# Changing a minibinder against a Paenibacillus DUF1292 protein

The starting design was a 66-residue minibinder with an N-terminal loop followed by three helices. It sat against the strands and neighbouring loops of its target, a DUF1292 domain-containing protein from Paenibacillus, of which the sequence here may be a single domain. Every structure and binding effect described below was inferred by computation, and none was observed in an experiment.

Target sequence: MMKYGAEHEEHQFDLKFREAEERGQWRDLYLDLTFKAGQAQPEDLEDPSVLVICNQHGDIVQIVLHDGGCDCEFQFTPMEKAQIEDFVAKHVSV

Starting design: NLLLRRRRYGVRTILRTILEYLKMIKNEEAIKIAETELSEIKEEVEEDEEAKRLEEEILKLIEEIQ

Predicted complex (target, then binder):
């Protein structure tokens, strides 16, 4: 995960589909996120979860880290986004 | 219902989504969607320096596509 203006660390997650919501031309997927054993959760990230924004064709357009159900200063790295994309492709009906 | 969604969706997330969508789909339909969403968040963008930067990037990409 990358924080605005800071160096980043790569993390491994366990993901679980929670819900999907239609928002106009977008389909929002909300995922539960747990750090894998031995991974250190960043100190100032208290309640992490994932928002995946898809277009009307099911293509993933954006992947957002939430804290407490809201936008936060952390961002996923490209490798972390790949984990989430793989999870969505295998486990979520879009 | 959109106002209730602001607590989950910040203006920066909206702008980043628009930017990624335009990069993926470089056509007139995507530009119309982008312009509509930009008009709906104009006031919020003016309050946030990073949002202004993202908006400028989106507008530049729209010009490059057209």
């Amino acid at each position: 995960m990358m924080k605005y203006g800071a160096e980043h660390e790569e993390h491994q997650f366990d993901l679980k589909f929670r819900e999907a919501e239609e928002r106009g031309q977008w389909r929002d997927l909300y995922l539960d996120l747990t750090f894998k054993a031995g991974q250190a959760q960043p100190e100032d990230l208290e309640d992490p979860s994932v928002l995946v924004i898809c277009n009307q064709h099911g293509d993933i357009v954006q992947i957002v880290l939430h804290d407490g159900g809201c936008d936060c200063e952390f961002q996923f790295t490209p490798m972390e986004k790949a984990q989430i994309e793989d999870f969505v492709a295998k486990h979520v009906s879009v | 219902n959109l106002l209730l969604r602001r607590r989950r969706y910040g203006v920066r997330t909206i702008l980043r989504t628009i930017l990624e969508y335009l990069k993926m789909i470089k056509n007139e339909e995507a530009i119309k969607i982008a312009e509509t969403e930009l008009s709906e968040i104009k006031e919020e963008v003016e309050e946030d320096e990073e949002a202004k930067r993202l908006e400028e990037e989106i507008l530049k990409l729209i010009e490059e596509i057209q």

In the binder's opening loop, Arg5 and Arg8 formed salt bridges with the target's Glu21, and Tyr9 lay against the target's Arg23, Leu51 and Ile53. The binder's Thr13 and the backbone of its Gly10 hydrogen-bonded to target Asp71. Along helix 1, Thr17, Tyr21 and Met24 covered a largely hydrophobic patch that included the target's Trp26, Ile53 and Val61. From helix 2, Ile33 rested on target Gln25 and Glu37 hydrogen-bonded to target Trp26.

Each variant was made from the running best and compared with it, and changes were kept only when the prediction improved.

## R16Y + I33E

With R16Y + I33E, the design was less likely to bind, by the model, and no reliable pose emerged. The binder's Arg16 had only grazed target Gln62, while Ile33 had packed against target Gln25. Trading a hydrophobic contact for a charge may have been costly, but so may the new aromatic ring on helix 1.

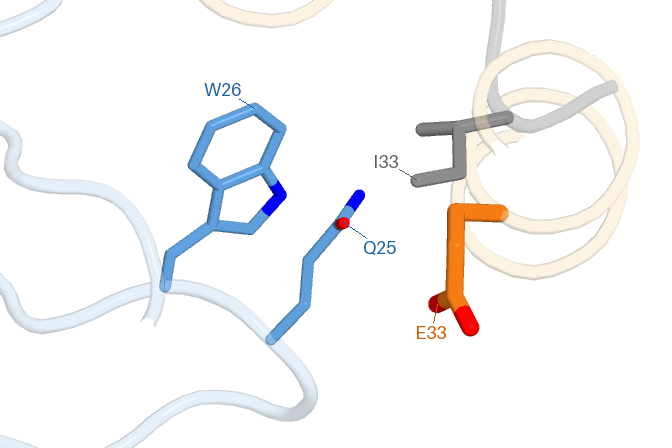
I33E near the target's Gln25 and Trp26, with the old side chain in gray, the new one in orange and target residues in blue. These views use one predicted model apiece and draw its polar contacts as dashes; only those that persist from model to model count as bonds in the text.

## R7S

R7S left the prediction about level. Neither arginine nor serine at this loop position kept a steady contact with the target, which probably explains the indifference. The binder's Tyr9 picked up packing against target His66, to no clear benefit.

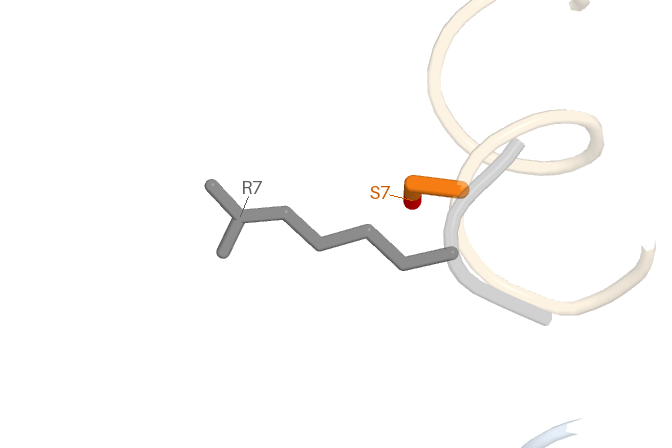
R7S, with no target residue close enough to be drawn.

## R5H + R8H + E20Q + E37F

The variant R5H + R8H + E20Q + E37F was a poorer predicted binder, and the model could not place it with confidence. Mostly neutral histidines replaced the arginines that had paired with target Glu21, and phenylalanine could not reproduce Glu37's hydrogen bond to target Trp26. The binder's Glu20 had made only slight contact. No single change could be blamed.

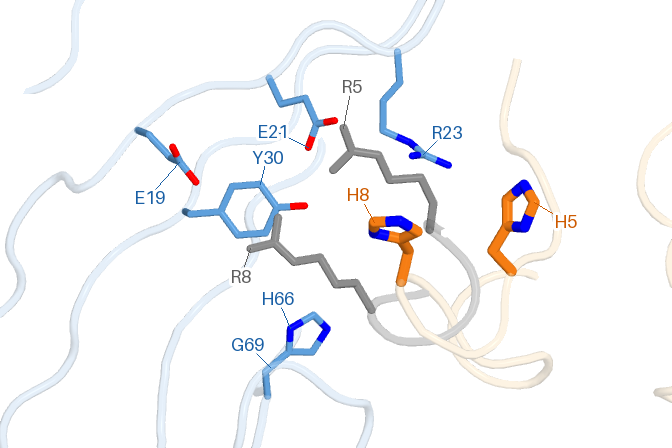
R8H and R5H among the target's Glu19, Glu21, Arg23, Tyr30 and His66.

## E20W

E20W came out behind in the prediction. The glutamate, on helix 1, had just brushed the target's Val61 and Gln62, and with tryptophan there the binder had no dependable pose. A lightly touching position need not have room to spare, and the large ring may have crowded the target's strand.

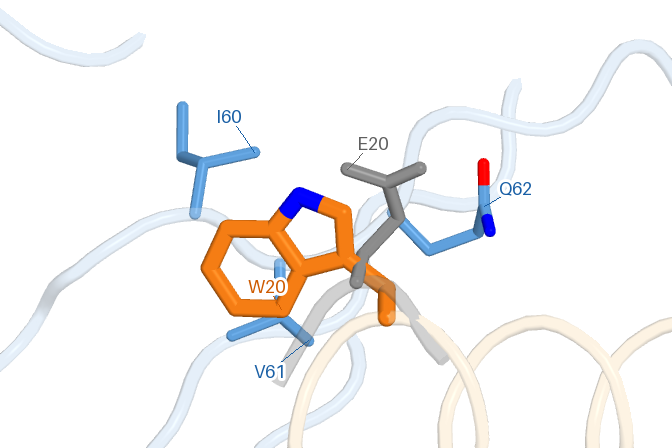
E20W beside the target's Ile60, Val61 and Gln62.

## E37R

The design was predicted to bind worse with E37R, and its placement became uncertain. Glu37 on helix 2 had hydrogen-bonded to target Trp26. A carboxylate can accept a hydrogen bond from the tryptophan ring's NH, whereas arginine's side chain is a donor. It may also have brought positive charge too near target Arg23.

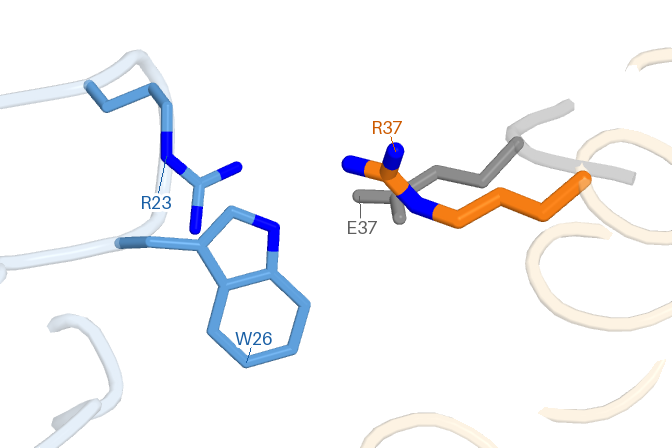
E37R with the target's Arg23 and Trp26.

## R8N + E29R

R8N + E29R made little difference to predicted binding. The binder's Arg8 had bridged to target Glu21 and packed on Tyr30, but it also sat near the like charge of target Arg18. Asparagine gave all this up and touched target Gly69, while the binder's Tyr9 lost contact with Ile53. Position 29 on helix 2 skimmed target Gln56 with either residue. Arg8's salt bridge therefore looked dispensable, perhaps because repulsion had offset it.

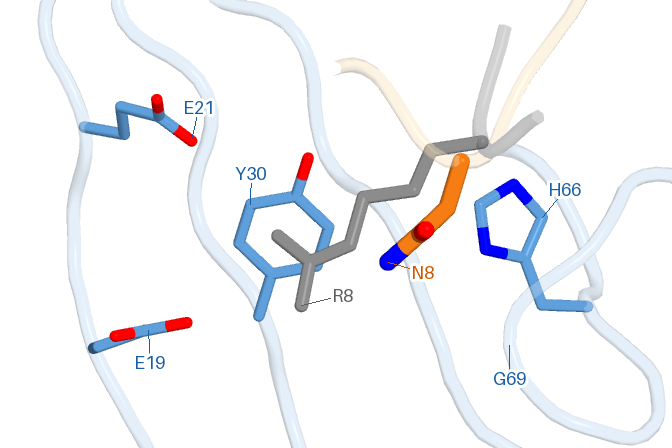
R8N with the target's Glu19, Glu21, Tyr30, His66 and Gly69.

## T17W + E20K

Under T17W + E20K the modelled interface deteriorated, leaving no trustworthy pose. The binder's Thr17 had nestled among the target's Trp26, Ile53 and Val61, where tryptophan was plausibly too large. Lysine also reversed the charge at position 20, next to target Val61 and Gln62, and could have contributed.

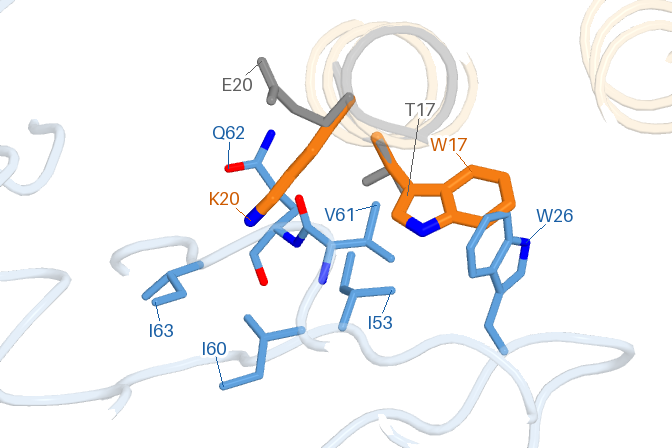
T17W + E20K laid onto the earlier design's pose, near the target's Trp26, Ile53, Val61 and Gln62.

## Y9I

Y9I was a better predicted binder and became the running best. In the binder's loop, tyrosine had hydrogen-bonded to the target's Arg23 and Asp28 and packed against Arg23, Leu51 and Ile53. Isoleucine kept only the packing on Arg23 and Leu51, so the contacts alone did not explain the gain. A compact hydrophobic side chain may simply have fitted better beside Leu51, with no hydroxyl to strip of water.

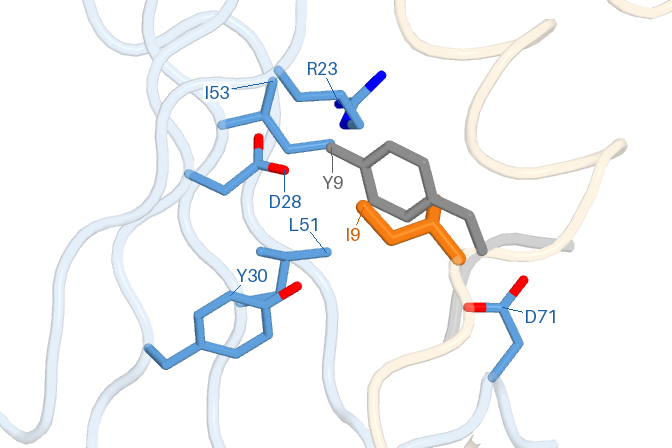
Y9I among the target's Arg23, Asp28, Leu51 and Ile53.

## E20N

The modelled interface improved with E20N, which was carried forward. Where glutamate had hardly reached the target, asparagine packed on target Val61 and hydrogen-bonded to its backbone. The binder's Thr13 also gained contact with target Val64. A short, neutral amide can both donate and accept hydrogen bonds, which suits an exposed strand edge. That fit may be why it helped where the bulky tryptophan had not.

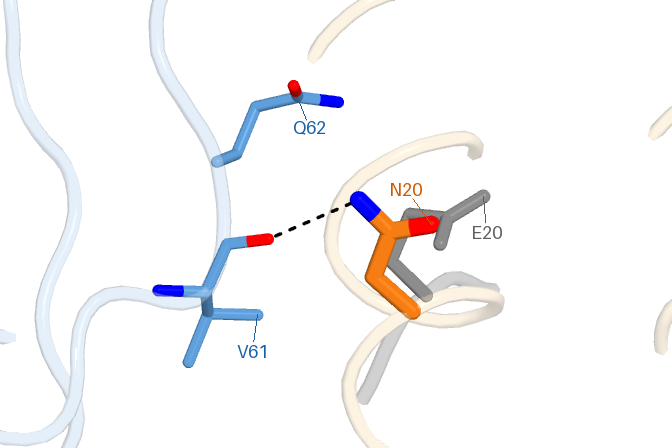
E20N next to the target's Val61 and Gln62.

## G10A + R16H

G10A + R16H came out far behind in the prediction, and the binder shifted on the target. Gly10's backbone hydrogen bond to target Asp71 gave way to simple packing by alanine, while His16 touched target Gln62 as faintly as arginine had.

The binder's Ile9 left Arg23 and Leu51 for Cys72, and Thr17 lost Val61. New salt bridges from the binder's Arg5 and Arg6 to the target's Glu73 and Asp67 did not compensate. Alanine, just ahead of helix 1, was the likelier culprit, though it was not tested alone.

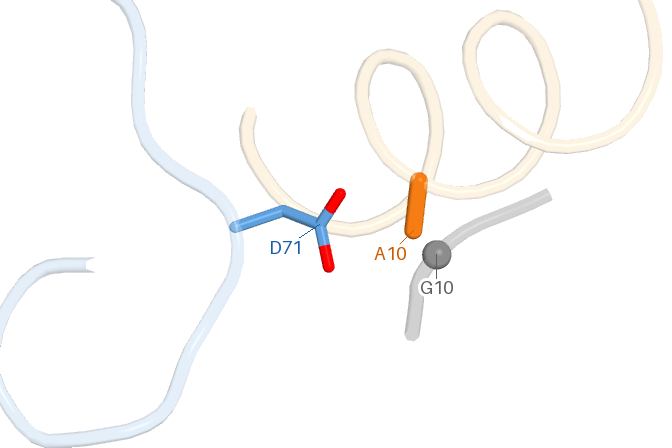
G10A beside the target's Asp71.

## G10N

On its own, G10N made the design less likely to bind, by the model. Asparagine kept the backbone hydrogen bond to target Asp71 and added a side-chain hydrogen bond and packing there, while the binder's Tyr21 gained contact with target Asn55. These additions did not account for the decline. Glycine may allow a backbone shape, or a close approach to Asp71, that any side chain makes harder.

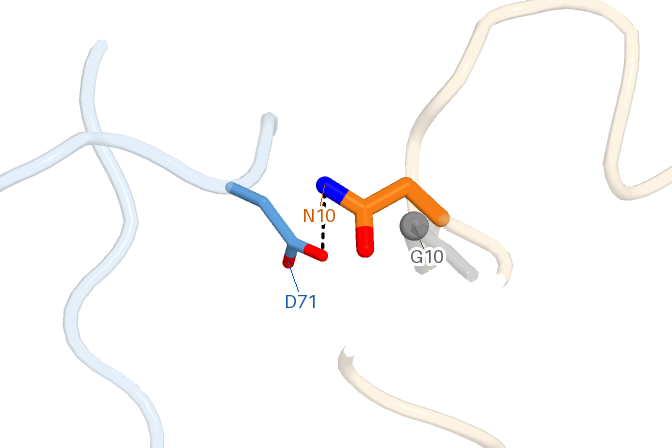
G10N with the target's Asp71.

## I9A + R16Y

The pair I9A + R16Y was predicted to bind far worse, with no convincing pose. Alanine removed most of the side chain that had packed on the target's Arg23 and Leu51, possibly leaving a gap. However, tyrosine at binder position 16, near target Gln62, had now appeared in two variants that lost their pose, so it could have shared the blame.

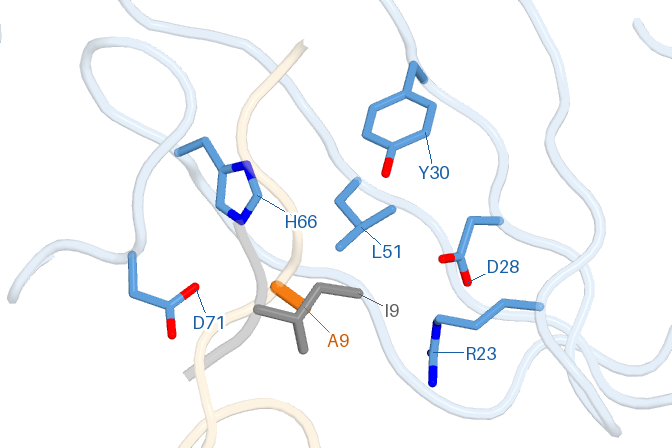
I9A with the target's Arg23, Asp28, Leu51 and His66.

## I9Y

Restoring tyrosine with I9Y gave a much poorer predicted binder. The ring recovered its hydrogen bonds to the target's Arg23 and Asp28 and packed on Arg23, Leu51 and His66, while the binder's Thr13 lost target Val64. The model had now preferred isoleucine with either glutamate or asparagine at position 20. Tyrosine's bulk may have kept the start of helix 1 from settling closely.

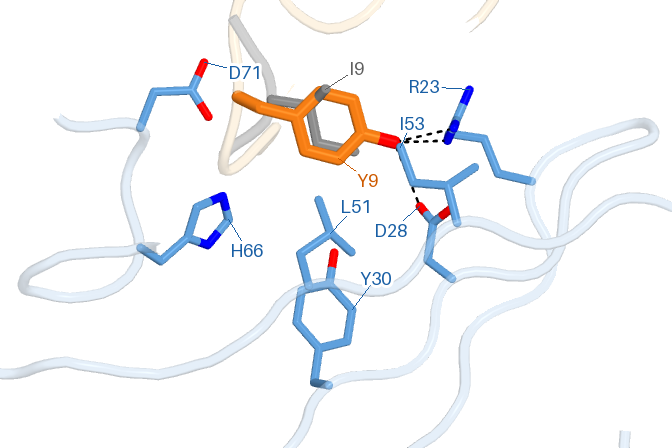
I9Y among the target's Arg23, Asp28, Leu51 and His66.

## R16G

With R16G, predicted binding stayed about the same, and the change was not kept. Glycine, like arginine, scarcely met target Gln62. Elsewhere, the binder's Arg8 and Glu37 gained hydrogen bonds to the target's Tyr30 and Gln25, respectively. Losing the whole side chain at no clear cost suggested that Arg16 had contributed little.

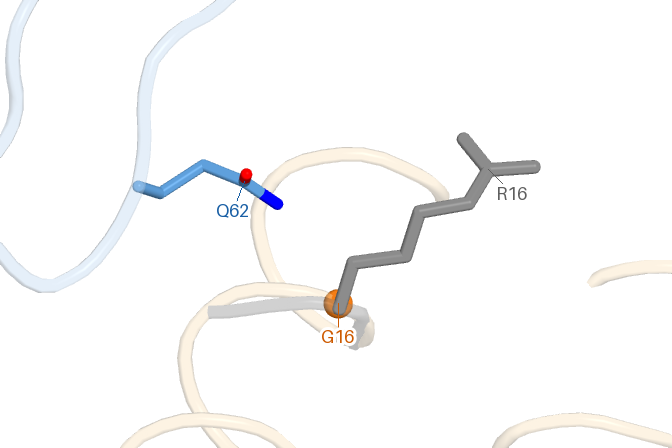
R16G near the target's Gln62.

## R8G + N27D + E46K + L61I

R8G + N27D + E46K + L61I came out ahead in the prediction, and all four changes entered the running best. The binder's Arg8 had engaged the target's Glu21, Tyr30 and His66. Glycine instead made a backbone-to-backbone hydrogen bond with target Asp71. The binder's Arg5 and Arg7 formed salt bridges with Glu21 and Glu19, respectively, although Arg7 also came near target Arg18.

Binder positions 27, 46 and 61, in a loop, helix 2 and helix 3, had no lasting target contact before or after. Glycine's flexibility offered the most direct explanation, but the other changes could have acted through the fold or its charge.

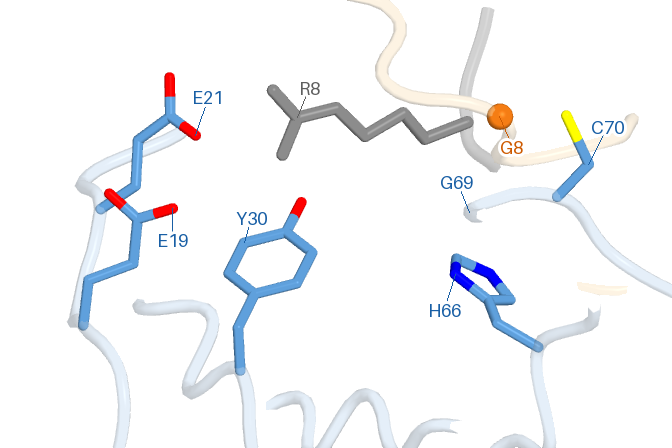
R8G with the target's Glu19, Glu21, Tyr30, His66, Gly69 and Cys70.

## L2N + R16N

L2N + R16N was predicted to bind better and was adopted. The binder's Leu2 had simply rested on target Gly24. Asparagine packed on both Arg23 and Gly24 and hydrogen-bonded to the Gly24 backbone. Following it, the binder's Leu3 made a backbone hydrogen bond to Arg23, and Leu4 settled on Trp26 and Ile53.

The salt bridges from the binder's Arg5 and Arg7 disappeared, as did Arg7's approach to target Arg18, while Asn16 stayed at the margin near target Gln62. A better anchored N-terminus seemed the likely source of the gain, although the two changes were not separated.

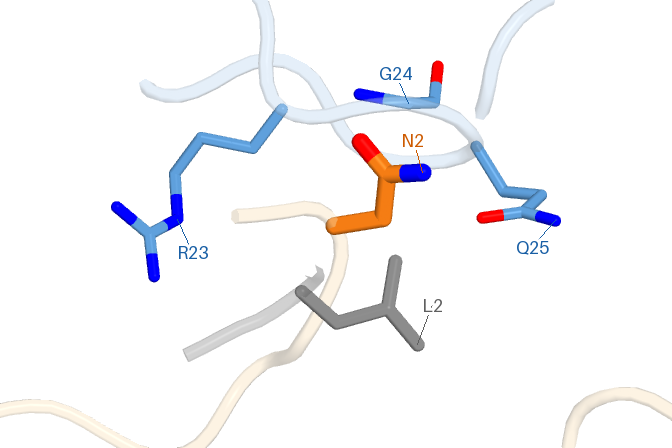
L2N against the target's Arg23, Gly24 and Gln25.

## M24F

After M24F, the modelled interface deteriorated. Phenylalanine on helix 1 packed against the target's Asp59 and Val61, just as methionine had, so the local contacts offered no clear reason. The opening loop did rearrange: Leu3 lost its backbone hydrogen bond to target Arg23, while the binder's Asn2 and Arg6 gained backbone bonds to Trp26 and Arg23. A rigid ring may have adapted to this site less well than flexible methionine.

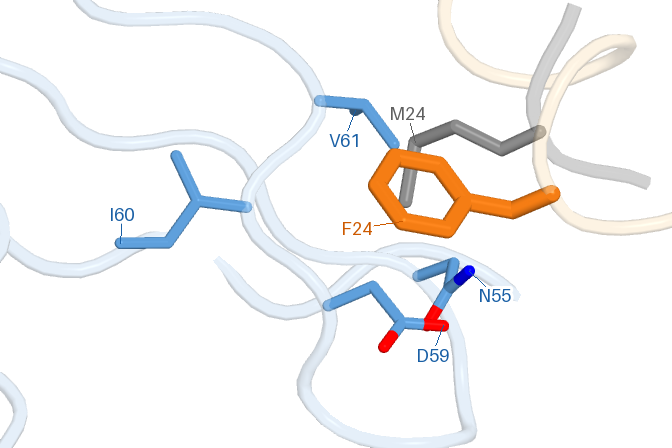
M24F near the target's Asn55, Asp59, Ile60 and Val61.

## N2Y + G10D

By the model, N2Y + G10D was far less likely to bind, and the pose moved. Tyrosine held none of Asn2's contacts with the target's Arg23 and Gly24, and the binder's Leu3 and Leu4 lost their hold too. Aspartate kept the backbone hydrogen bond at position 10 but pressed a negative charge against target Asp71.

Gains for the binder's Arg7, Ile9 and Thr17, with Glu21, Arg23 and Trp26 respectively, did not make up the difference. Either the released N-terminus or the repulsion could have driven the decline.

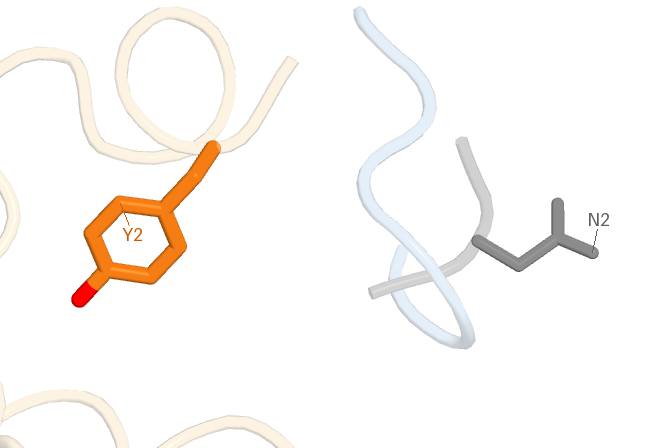
N2Y with the old binder laid onto the new pose, and no target residue near enough to be drawn.

## The resulting design

The best design overall was the one reached with L2N + R16N. It carried L2N + R8G + Y9I + R16N + E20N + N27D + E46K + L61I and was a far better predicted binder than the start, with a confidently modelled interface.

Final design: NNLLRRRGIGVRTILNTILNYLKMIKDEEAIKIAETELSEIKEEVKEDEEAKRLEEEILKIIEEIQ

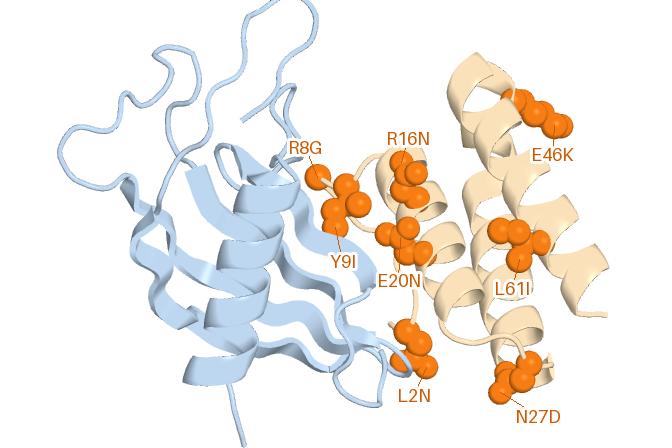
The whole final complex, with the target in pale blue, the binder in pale orange and side chains that differ from the start as orange spheres.

## What this target wants from a binder

The predictions favored a closely fitted opening loop. Asn2 and the Leu3 backbone held the target's Arg23 and Gly24, Leu4 covered Trp26 and Ile53, and Arg6 paired with Asp28. Binder position 9 did best with a medium-sized hydrophobic side chain, isoleucine, against target Leu51. Target Asp71 was met by Thr13 and the backbones of Gly8 and Gly10, and every variant that replaced Gly10 fell behind.

On helix 1, the favored arrangement had a small Thr17, aromatic Tyr21 and flexible Met24 over the target's patch of Trp26, Ile53 and Val61, with a short amide, Asn20, bonding to the Val61 backbone. Helix 2 supplied hydrophobic Ile33 and a hydrogen-bond acceptor, Glu37, at target Trp26.

The model disfavored aromatic rings at binder positions 9, 20 and 24 and arginine at 37. Combined changes also cast doubt on tyrosine at 2 or 16, tryptophan at 17 and an acid facing target Asp71. Salt bridges to target Glu21 appeared expendable, and extra contacts often brought no predicted gain. Overall, the predictions favored snug, modestly sized side chains and hydrogen bonds involving the backbone.